Student: The target is an Ig-like domain repeat protein from Thermomonosporaceae.

Target sequence: MPSRIISTALAAAATTTGLFALAAAPASAAGGISPASTHIVATSSNVKFAGSLGGLFNFSVTCQTATVAFDTPASGYGPVNLNPGTPSNPSFVNCKDNFGGTATITPHGVWTLSATGGSSPTVTVTIPTGGATFTTSTLPGCTVTAAPSAPAPISGPYTNPPTASMALSASVPFSGVGCGSLSPTGSVTGTFTTSPAVTIS

Starting nanobody: QVQLVESGGGLVQPGGSLRLSCAASGFTLYDYENYWVRQAPGKGPEWLSHMSAGSDTTKYTDSVKGRFTISRDNAKNTLYLQMNSLKPDDTAVYYCVAQRDGDEPIAYWGQGTQVTVSS

Backbone model:
Amino acid sequence: MPSRIISTALAAAATTTGLFALAAAPASAAGGISPASTHIVATSSNVKFAGSLGGLFNFSVTCQTATVAFDTPASGYGPVNLNPGTPSNPSFVNCKDNFGGTATITPHGVWTLSATGGSSPTVTVTIPTGGATFTTSTLPGCTVTAAPSAPAPISGPYTNPPTASMALSASVPFSGVGCGSLSPTGSVTGTFTTSPAVTIS
Amino acid sequence: QVQLVESGGGLVQPGGSLRLSCAASGFTLYDYENYWVRQAPGKGPEWLSHMSAGSDTTKYTDSVKGRFTISRDNAKNTLYLQMNSLKPDDTAVYYCVAQRDGDEPIAYWGQGTQVTVSS
């Protein structure tokens, strides 16, 4: 037997007997990521890893598709571990460098995702220590490691539905073996769209 | 047919000089980013010098700055690397590269020319 919600806060006068229903909005500021406890795949077509060789020459790797898969927490903003992936999570598919070479990005360890709420929500994806290695056919014998000595966060604003996207950007430590004069930091950028769409409140 | 052909490598004593040439055909070098890159045995590639597309602006890595000079003859569609004060550590295969960014980045590489600096 539901009562109708009377939205008028202060001056309510009721003359009818027997009902109301407030929408059971759990509006108690219990922010989080909704839908809760739900498998989400976030997909980007513009992930870019960029660095510098010799301090003067820019080198970048762009992937046709990158994905980040995770289950939203039952409440709150994480952190959550990315799900085990096949072959990997994150996934980086059909990567090429800015010289037309074929690149491979291999994730290692367990990556995490967390968020902040409010009127300007953010998402952070964290690379664990040593959490990605990169090779390219343009630089035979060169292996780059991201986050070589400590975890590295990649953060950015989240835009709620209907856009449902996170625009990630960070400066990230790199180290290289066989890479010549690789600069010790580079950048990671990418815009990911969530499916199903998530709302961060 | 797009082609880059390096020449001018060889054996030279320490302190000597060489001039490498890179002749381009099938495209205009001036419209591309131009690079010299070397790879020594057992080492990763080293990007040495850059000449910008559409200009004569040049850059050098510290290991060759002051000793090597990149230049381009647009009428001959040819890139050069003048190498002076050569050291045994300069021993490598030297490649020229022409690269254009855009929606589909393209890079053309020459076959390489051997430089050996040895007494």

Tutor: Every structure and outcome here is computed, with mutants judged by a score of the predicted interface rather than by experiment.

Student: Numbering sequentially along each chain, what does Asp101His in the nanobody's CDR3 do?

Tutor: The modelled interface deteriorates, so the starting design stays. Asp101 only grazes target Asn98, yet with histidine the nanobody cannot be placed reliably. So faint a contact does not explain the loss.

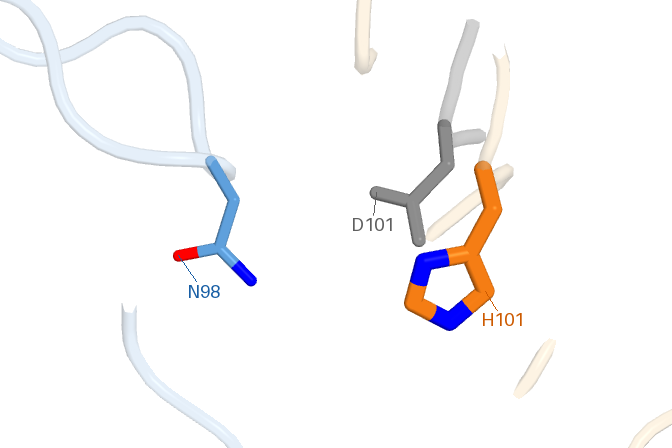
Asp101His near target Asn98, with the old side chain gray, the new one orange and target residues blue. These views use one predicted model apiece and draw its polar contacts as dashes; a bond that most other predictions lack is treated as absent in the text.

Student: What about Tyr35Phe in CDR1?

Tutor: The predicted effect is positive, making this the best design so far. Either ring rests against target Phe57 and Phe99, and binder His50 gains a hydrogen bond to the backbone of target Leu56. Removing the hydroxyl probably suits these nonpolar neighbours while preserving aromatic packing.

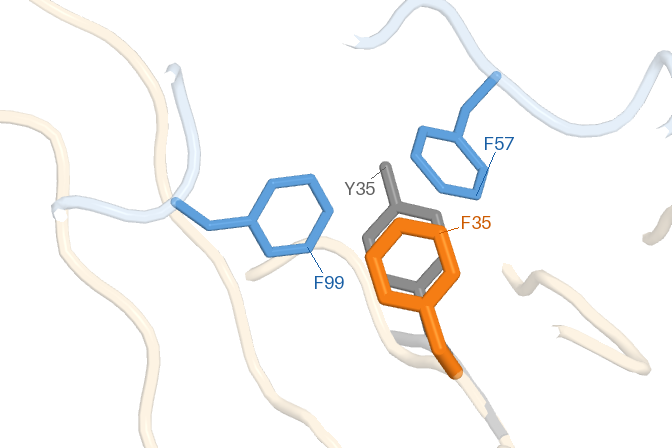
Tyr35Phe with target Phe57 and Phe99.

Student: And adding Ser52Ala in CDR2?

Tutor: That mutant is inferior by the score and is dropped. Neither residue touches the target consistently, but the new hydrogen bond from binder His50 disappears. The serine hydroxyl may help hold CDR2 in shape.

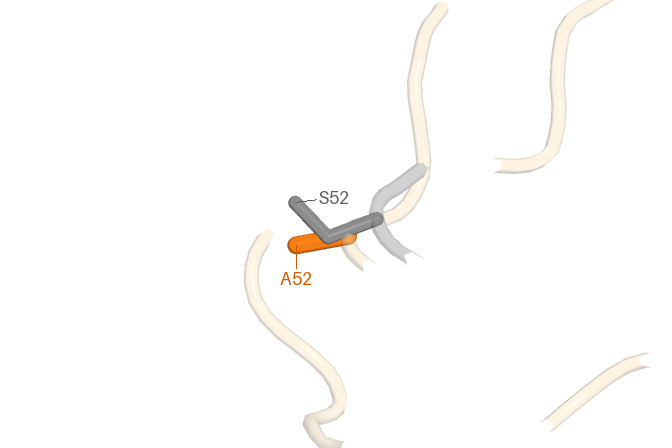
Ser52Ala, with no target residue near enough to draw.

Student: How does Lys59Gln in CDR2 fare?

Tutor: It is predicted to destabilize the complex greatly, so lysine stays. Lys59 lies against target Leu56, whereas the mutant has no dependable pose. Lysine's long hydrocarbon stem may offer leucine a surface that the shorter glutamine cannot.

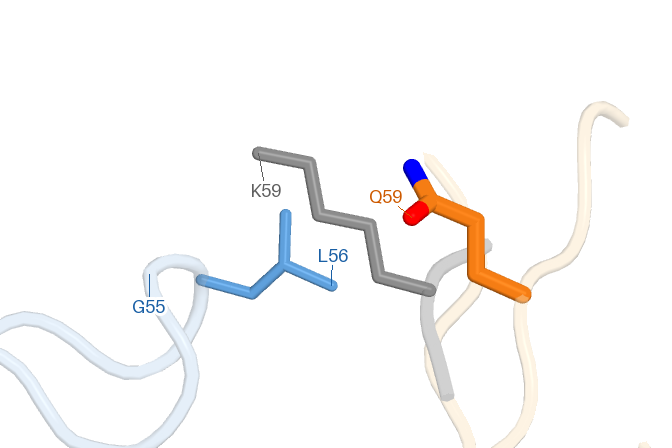
Lys59Gln beside target Gly55 and Leu56.

Student: What happens with Ala107Asn in CDR3?

Tutor: The modelled interface deteriorates sharply, and alanine is kept. Ala107 nestles against target Phe99, and their backbones share a hydrogen bond. The mutant's placement is uncertain, but a larger, polar side chain plausibly obstructs that close approach.

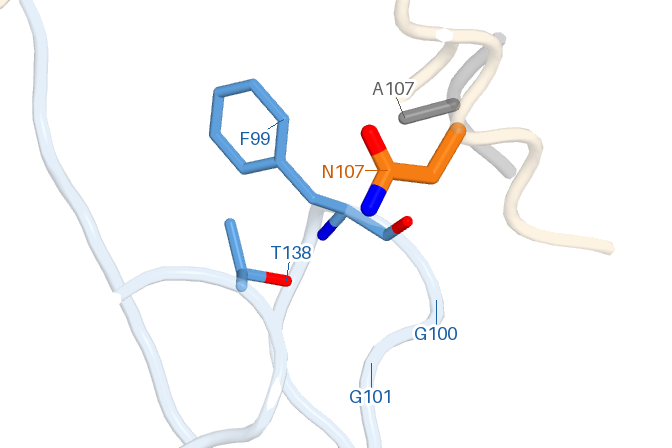
Ala107Asn overlaid on the earlier design's pose, with target Phe99, Gly100, Gly101 and Thr138.

Student: Suppose Lys59Phe, Asp101Tyr and Pro105Arg come together?

Tutor: Their predicted effect is strongly negative, and none is kept. The original residues meet target Leu56 through Lys59 and target Asn98 through CDR3's Pro105 and, faintly, Asp101. No reliable arrangement emerges for the mutant, and this comparison cannot divide the blame.

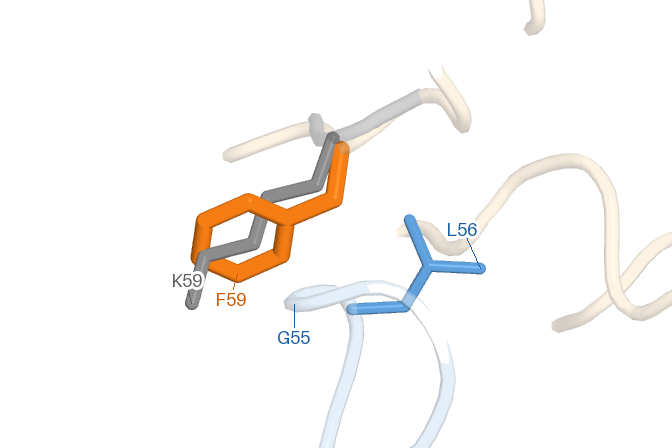
Lys59Phe overlaid on the earlier design's pose, with target Gly55 and Leu56.

Student: And Lys59Asn alone?

Tutor: It is far inferior by the score to the best design so far, and its position on the target is unresolved. Asparagine is shorter still than glutamine, so it may fail to reach target Leu56. Losing the positive charge could also matter.

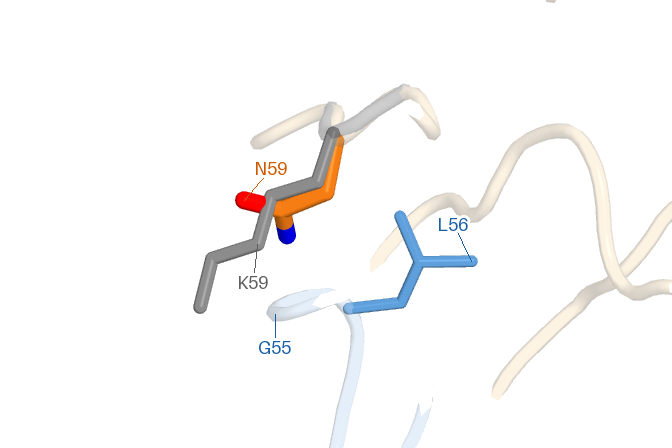
Lys59Asn overlaid on the earlier design's pose, near target Gly55 and Leu56.

Student: What does Ala107Trp do?

Tutor: It is predicted to destabilize the complex severely, leaving no trustworthy pose. Tryptophan could in principle stack with target Phe99, but its bulk probably cannot fit where the two backbones meet. Alanine stays.

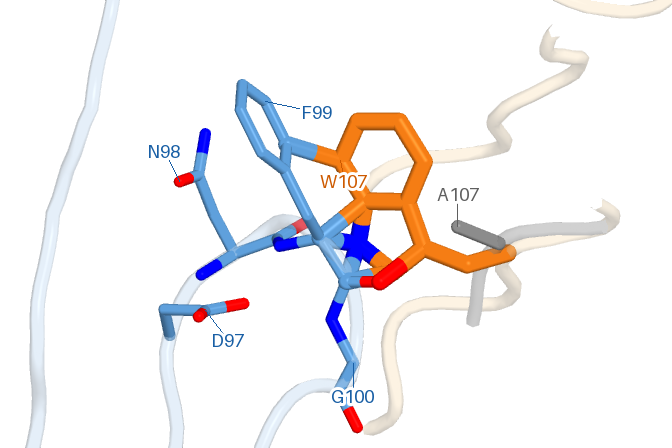
Ala107Trp with target Asp97, Asn98, Phe99 and Gly100.

Student: How about Pro105Phe?

Tutor: The modelled interface deteriorates greatly, so proline remains. It sits against target Asn98, while the phenylalanine mutant cannot be positioned with confidence. Proline restricts the backbone and may hold CDR3 in a shape that fits this target loop.

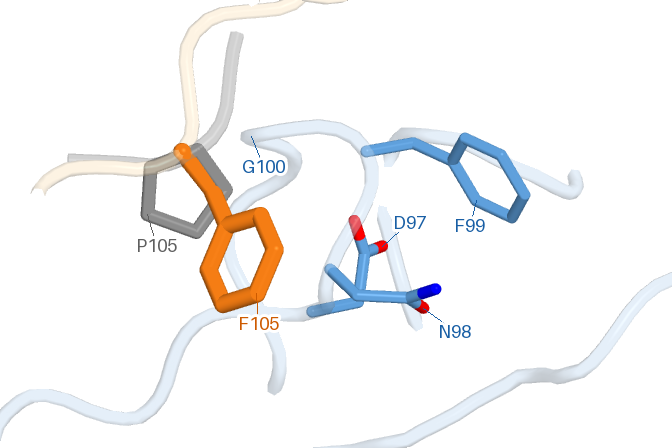
Pro105Phe with target Asp97, Asn98, Phe99 and Gly100.

Student: And Pro105Val?

Tutor: Again the predicted effect is strongly negative, and the mutant is set aside with its contacts uncertain. Valine is nonpolar and close to proline in size, which suggests that the ring's geometry is what matters beside target Asn98.

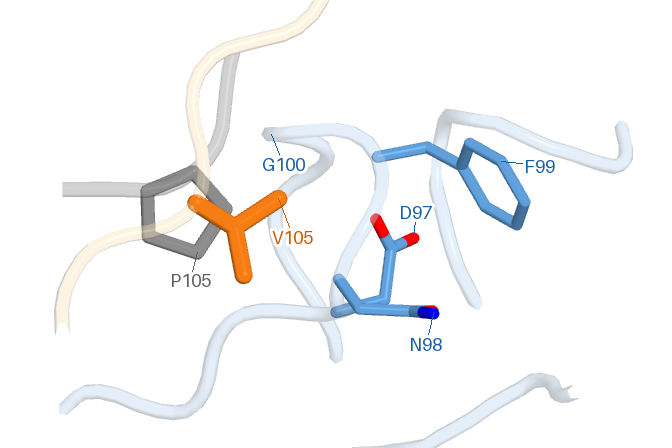
Pro105Val with target Asp97, Asn98, Phe99 and Gly100.

Student: What comes of combining Asn34Leu in CDR1, Ala53Glu in CDR2 and Asp103Glu in CDR3?

Tutor: The modelled interface improves greatly, and all three join Tyr35Phe in the best design so far. None of these positions makes a lasting target contact before or after. Elsewhere, binder Glu33 now meets target Phe57, and framework Pro45 forms a backbone-to-backbone hydrogen bond with target Ser181. Binder Trp47 trades target Phe57 for Leu53, while binder His50 loses its bond to target Leu56.

The mutations may adjust the loops so that the nanobody sits differently, but no single one can be credited.

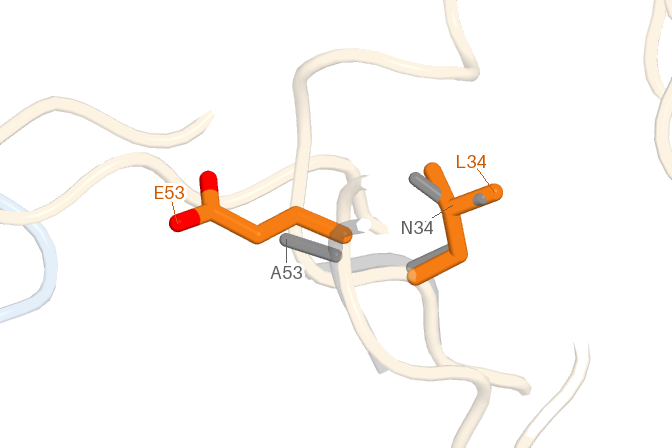
Asn34Leu and Ala53Glu, with no target residue near enough to draw.

Student: On that background, what does Gln99His in CDR3 do?

Tutor: It is far inferior by the score, so glutamine stays. Histidine preserves the hydrogen bond to the backbone of target Asn98 and the contact with target Phe99, but lacks glutamine's contact with target Phe57. Binder Glu33 also leaves that ring as Trp47 returns to it, and binder Pro45 and Trp47 lose their hydrogen bonds to target Ser181. The stiffer histidine seems to undo much of the new seating.

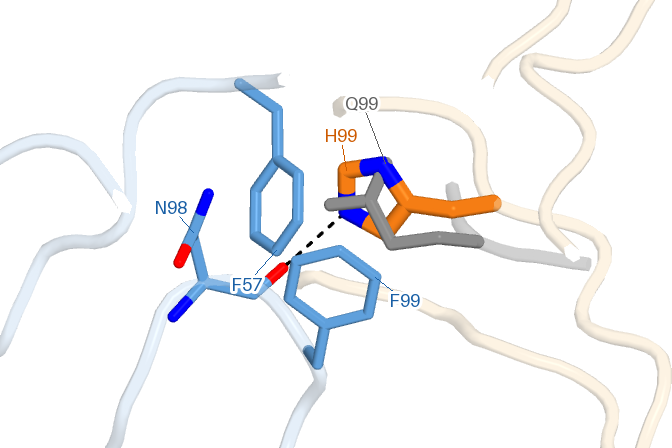
Gln99His with target Phe57, Asn98 and Phe99.

Student: What about Ala107Ile?

Tutor: The predicted effect is heavily negative, and alanine is retained. The mutant has no reliable pose to show its contacts. With polar, aromatic and branched aliphatic replacements all losing, limited room beside target Phe99 is the likeliest explanation.

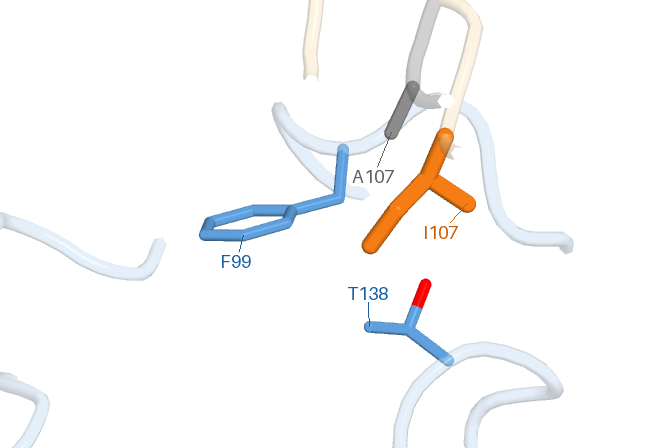
Ala107Ile with target Phe99 and Thr138.

Student: And Phe35Tyr, restoring the starting residue?

Tutor: The modelled interface deteriorates sharply, so phenylalanine stays. Tyrosine still touches target Phe57 and Phe99. However, binder Glu33 and Gln99 lose target Phe57 as Trp47 regains it, and binder Lys59 loses target Leu56. Accommodating the hydroxyl apparently disturbs packing well beyond its own position.

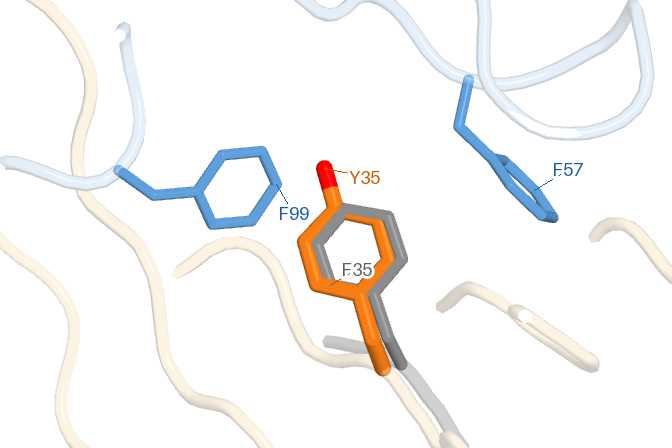
Phe35Tyr with target Phe57 and Phe99.

Student: How does Pro105Arg do by itself?

Tutor: It is predicted to destabilize the complex greatly and is dropped. Proline's contact with target Asn98 gives way to an uncertain pose, consistent with a need for its rigid ring. This mutation could have contributed to the earlier triple mutant's loss, though that does not clear its partners.

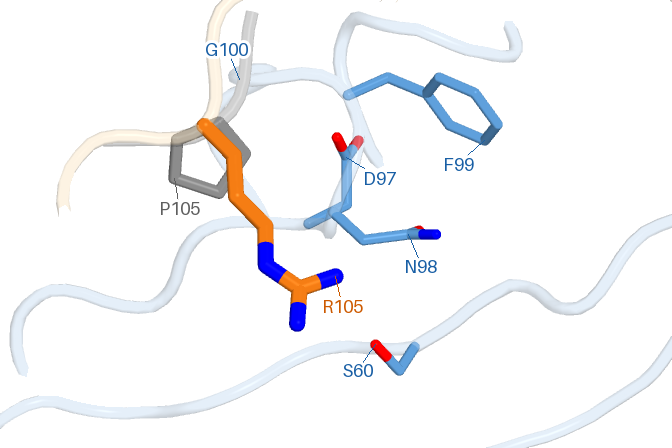
Pro105Arg with target Ser60, Asp97, Asn98, Phe99 and Gly100.

Student: What does Asp56Gly in CDR2 do?

Tutor: This mutant is superior by the score and becomes the best design so far. Neither aspartate nor glycine has a persistent target contact, so the contacts leave the gain unexplained. Glycine might ease a turn in the loop, or removing the charge might help.

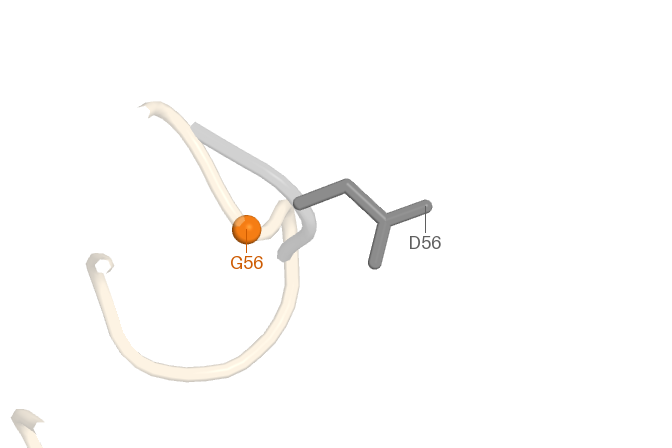
Asp56Gly, with no target residue near enough to draw.

Student: And Phe35Glu?

Tutor: Its predicted effect is strongly negative, so the ring is kept. The mutant cannot be placed reliably. Glutamate would replace aromatic packing against target Phe57 and Phe99 with a charge that is probably costly to bury.

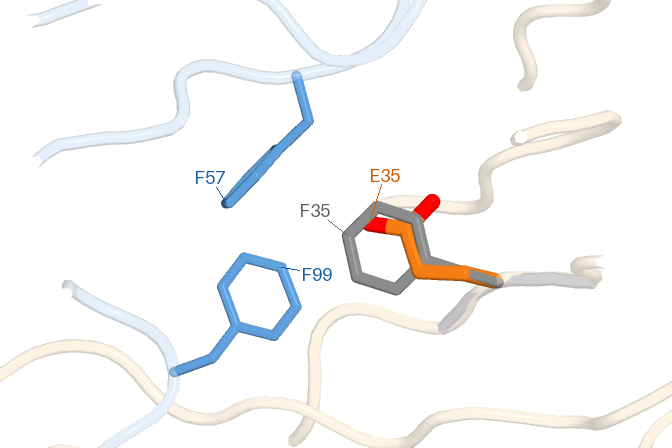
Phe35Glu overlaid on the earlier design's pose, with target Phe57 and Phe99.

Student: What happens with Lys59Ser?

Tutor: The modelled interface deteriorates greatly, with no dependable pose, and lysine remains. Serine is probably too short to reach target Leu56. Every replacement tried removes both lysine's long flexible stem and its charge, so their roles cannot be separated.

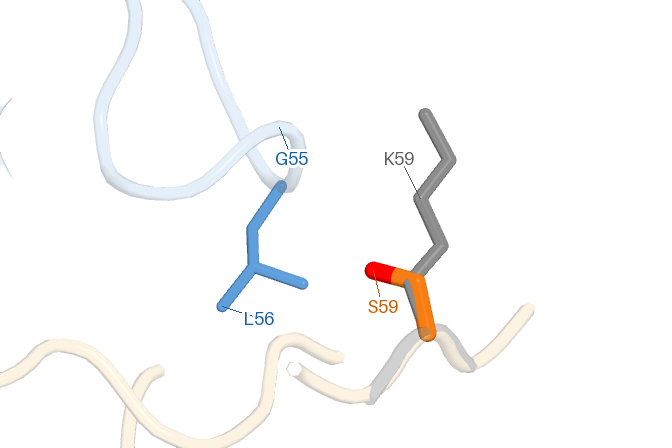
Lys59Ser overlaid on the earlier design's pose, with target Gly55 and Leu56.

Student: Which design is best overall?

Tutor: The one carrying Asn34Leu, Tyr35Phe, Ala53Glu, Asp56Gly and Asp103Glu. It is far superior to the start by the score, and its interface is predicted with confidence.

Final nanobody: QVQLVESGGGLVQPGGSLRLSCAASGFTLYDYELFWVRQAPGKGPEWLSHMSEGSGTTKYTDSVKGRFTISRDNAKNTLYLQMNSLKPDDTAVYYCVAQRDGEEPIAYWGQGTQVTVSS

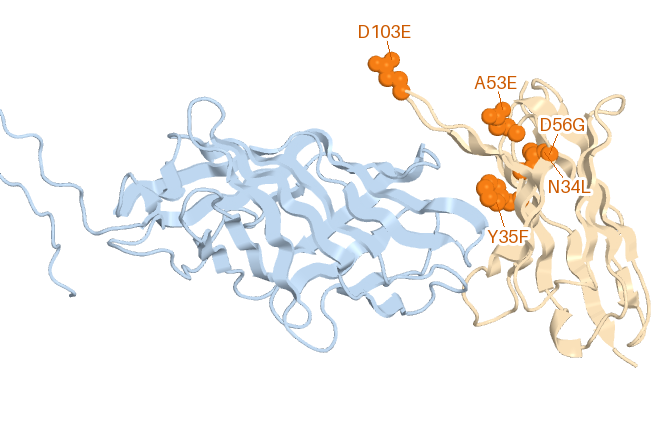
The whole final complex, with the target pale blue, the binder pale orange and side chains that differ from the start as orange spheres.

Student: So what does this target want from a binder?

Tutor: The predictions favor close packing around target Phe57 and Phe99. Binder Phe35 and Gln99 touch both rings, with Glu33 and His50 joining on the first, and Trp47, Val97 and Ala107 on the second. Binder Trp47 also covers target Leu53 and Leu139. Hydrogen bonds to the target's backbone complete the fit, from binder Gln99 to Asn98, Ala107 to Phe99, and Pro45 and Trp47 to Ser181.

Among the binder residues compared, the predictions prefer an aromatic ring without a hydroxyl at 35, a long lysine at 59 against target Leu56, a flexible glutamine at 99, a rigid proline at 105 against target Asn98 and a small alanine at 107. They disfavor polarity at 35, shorter side chains at 59, histidine at 99, replacing the proline at 105 and bulk at 107.

Binder positions with little or no contact matter too. The predictions favor keeping Ser52 and Asp101, placing glycine at 56, and taking Leu34, Glu53 and Glu103 as a set.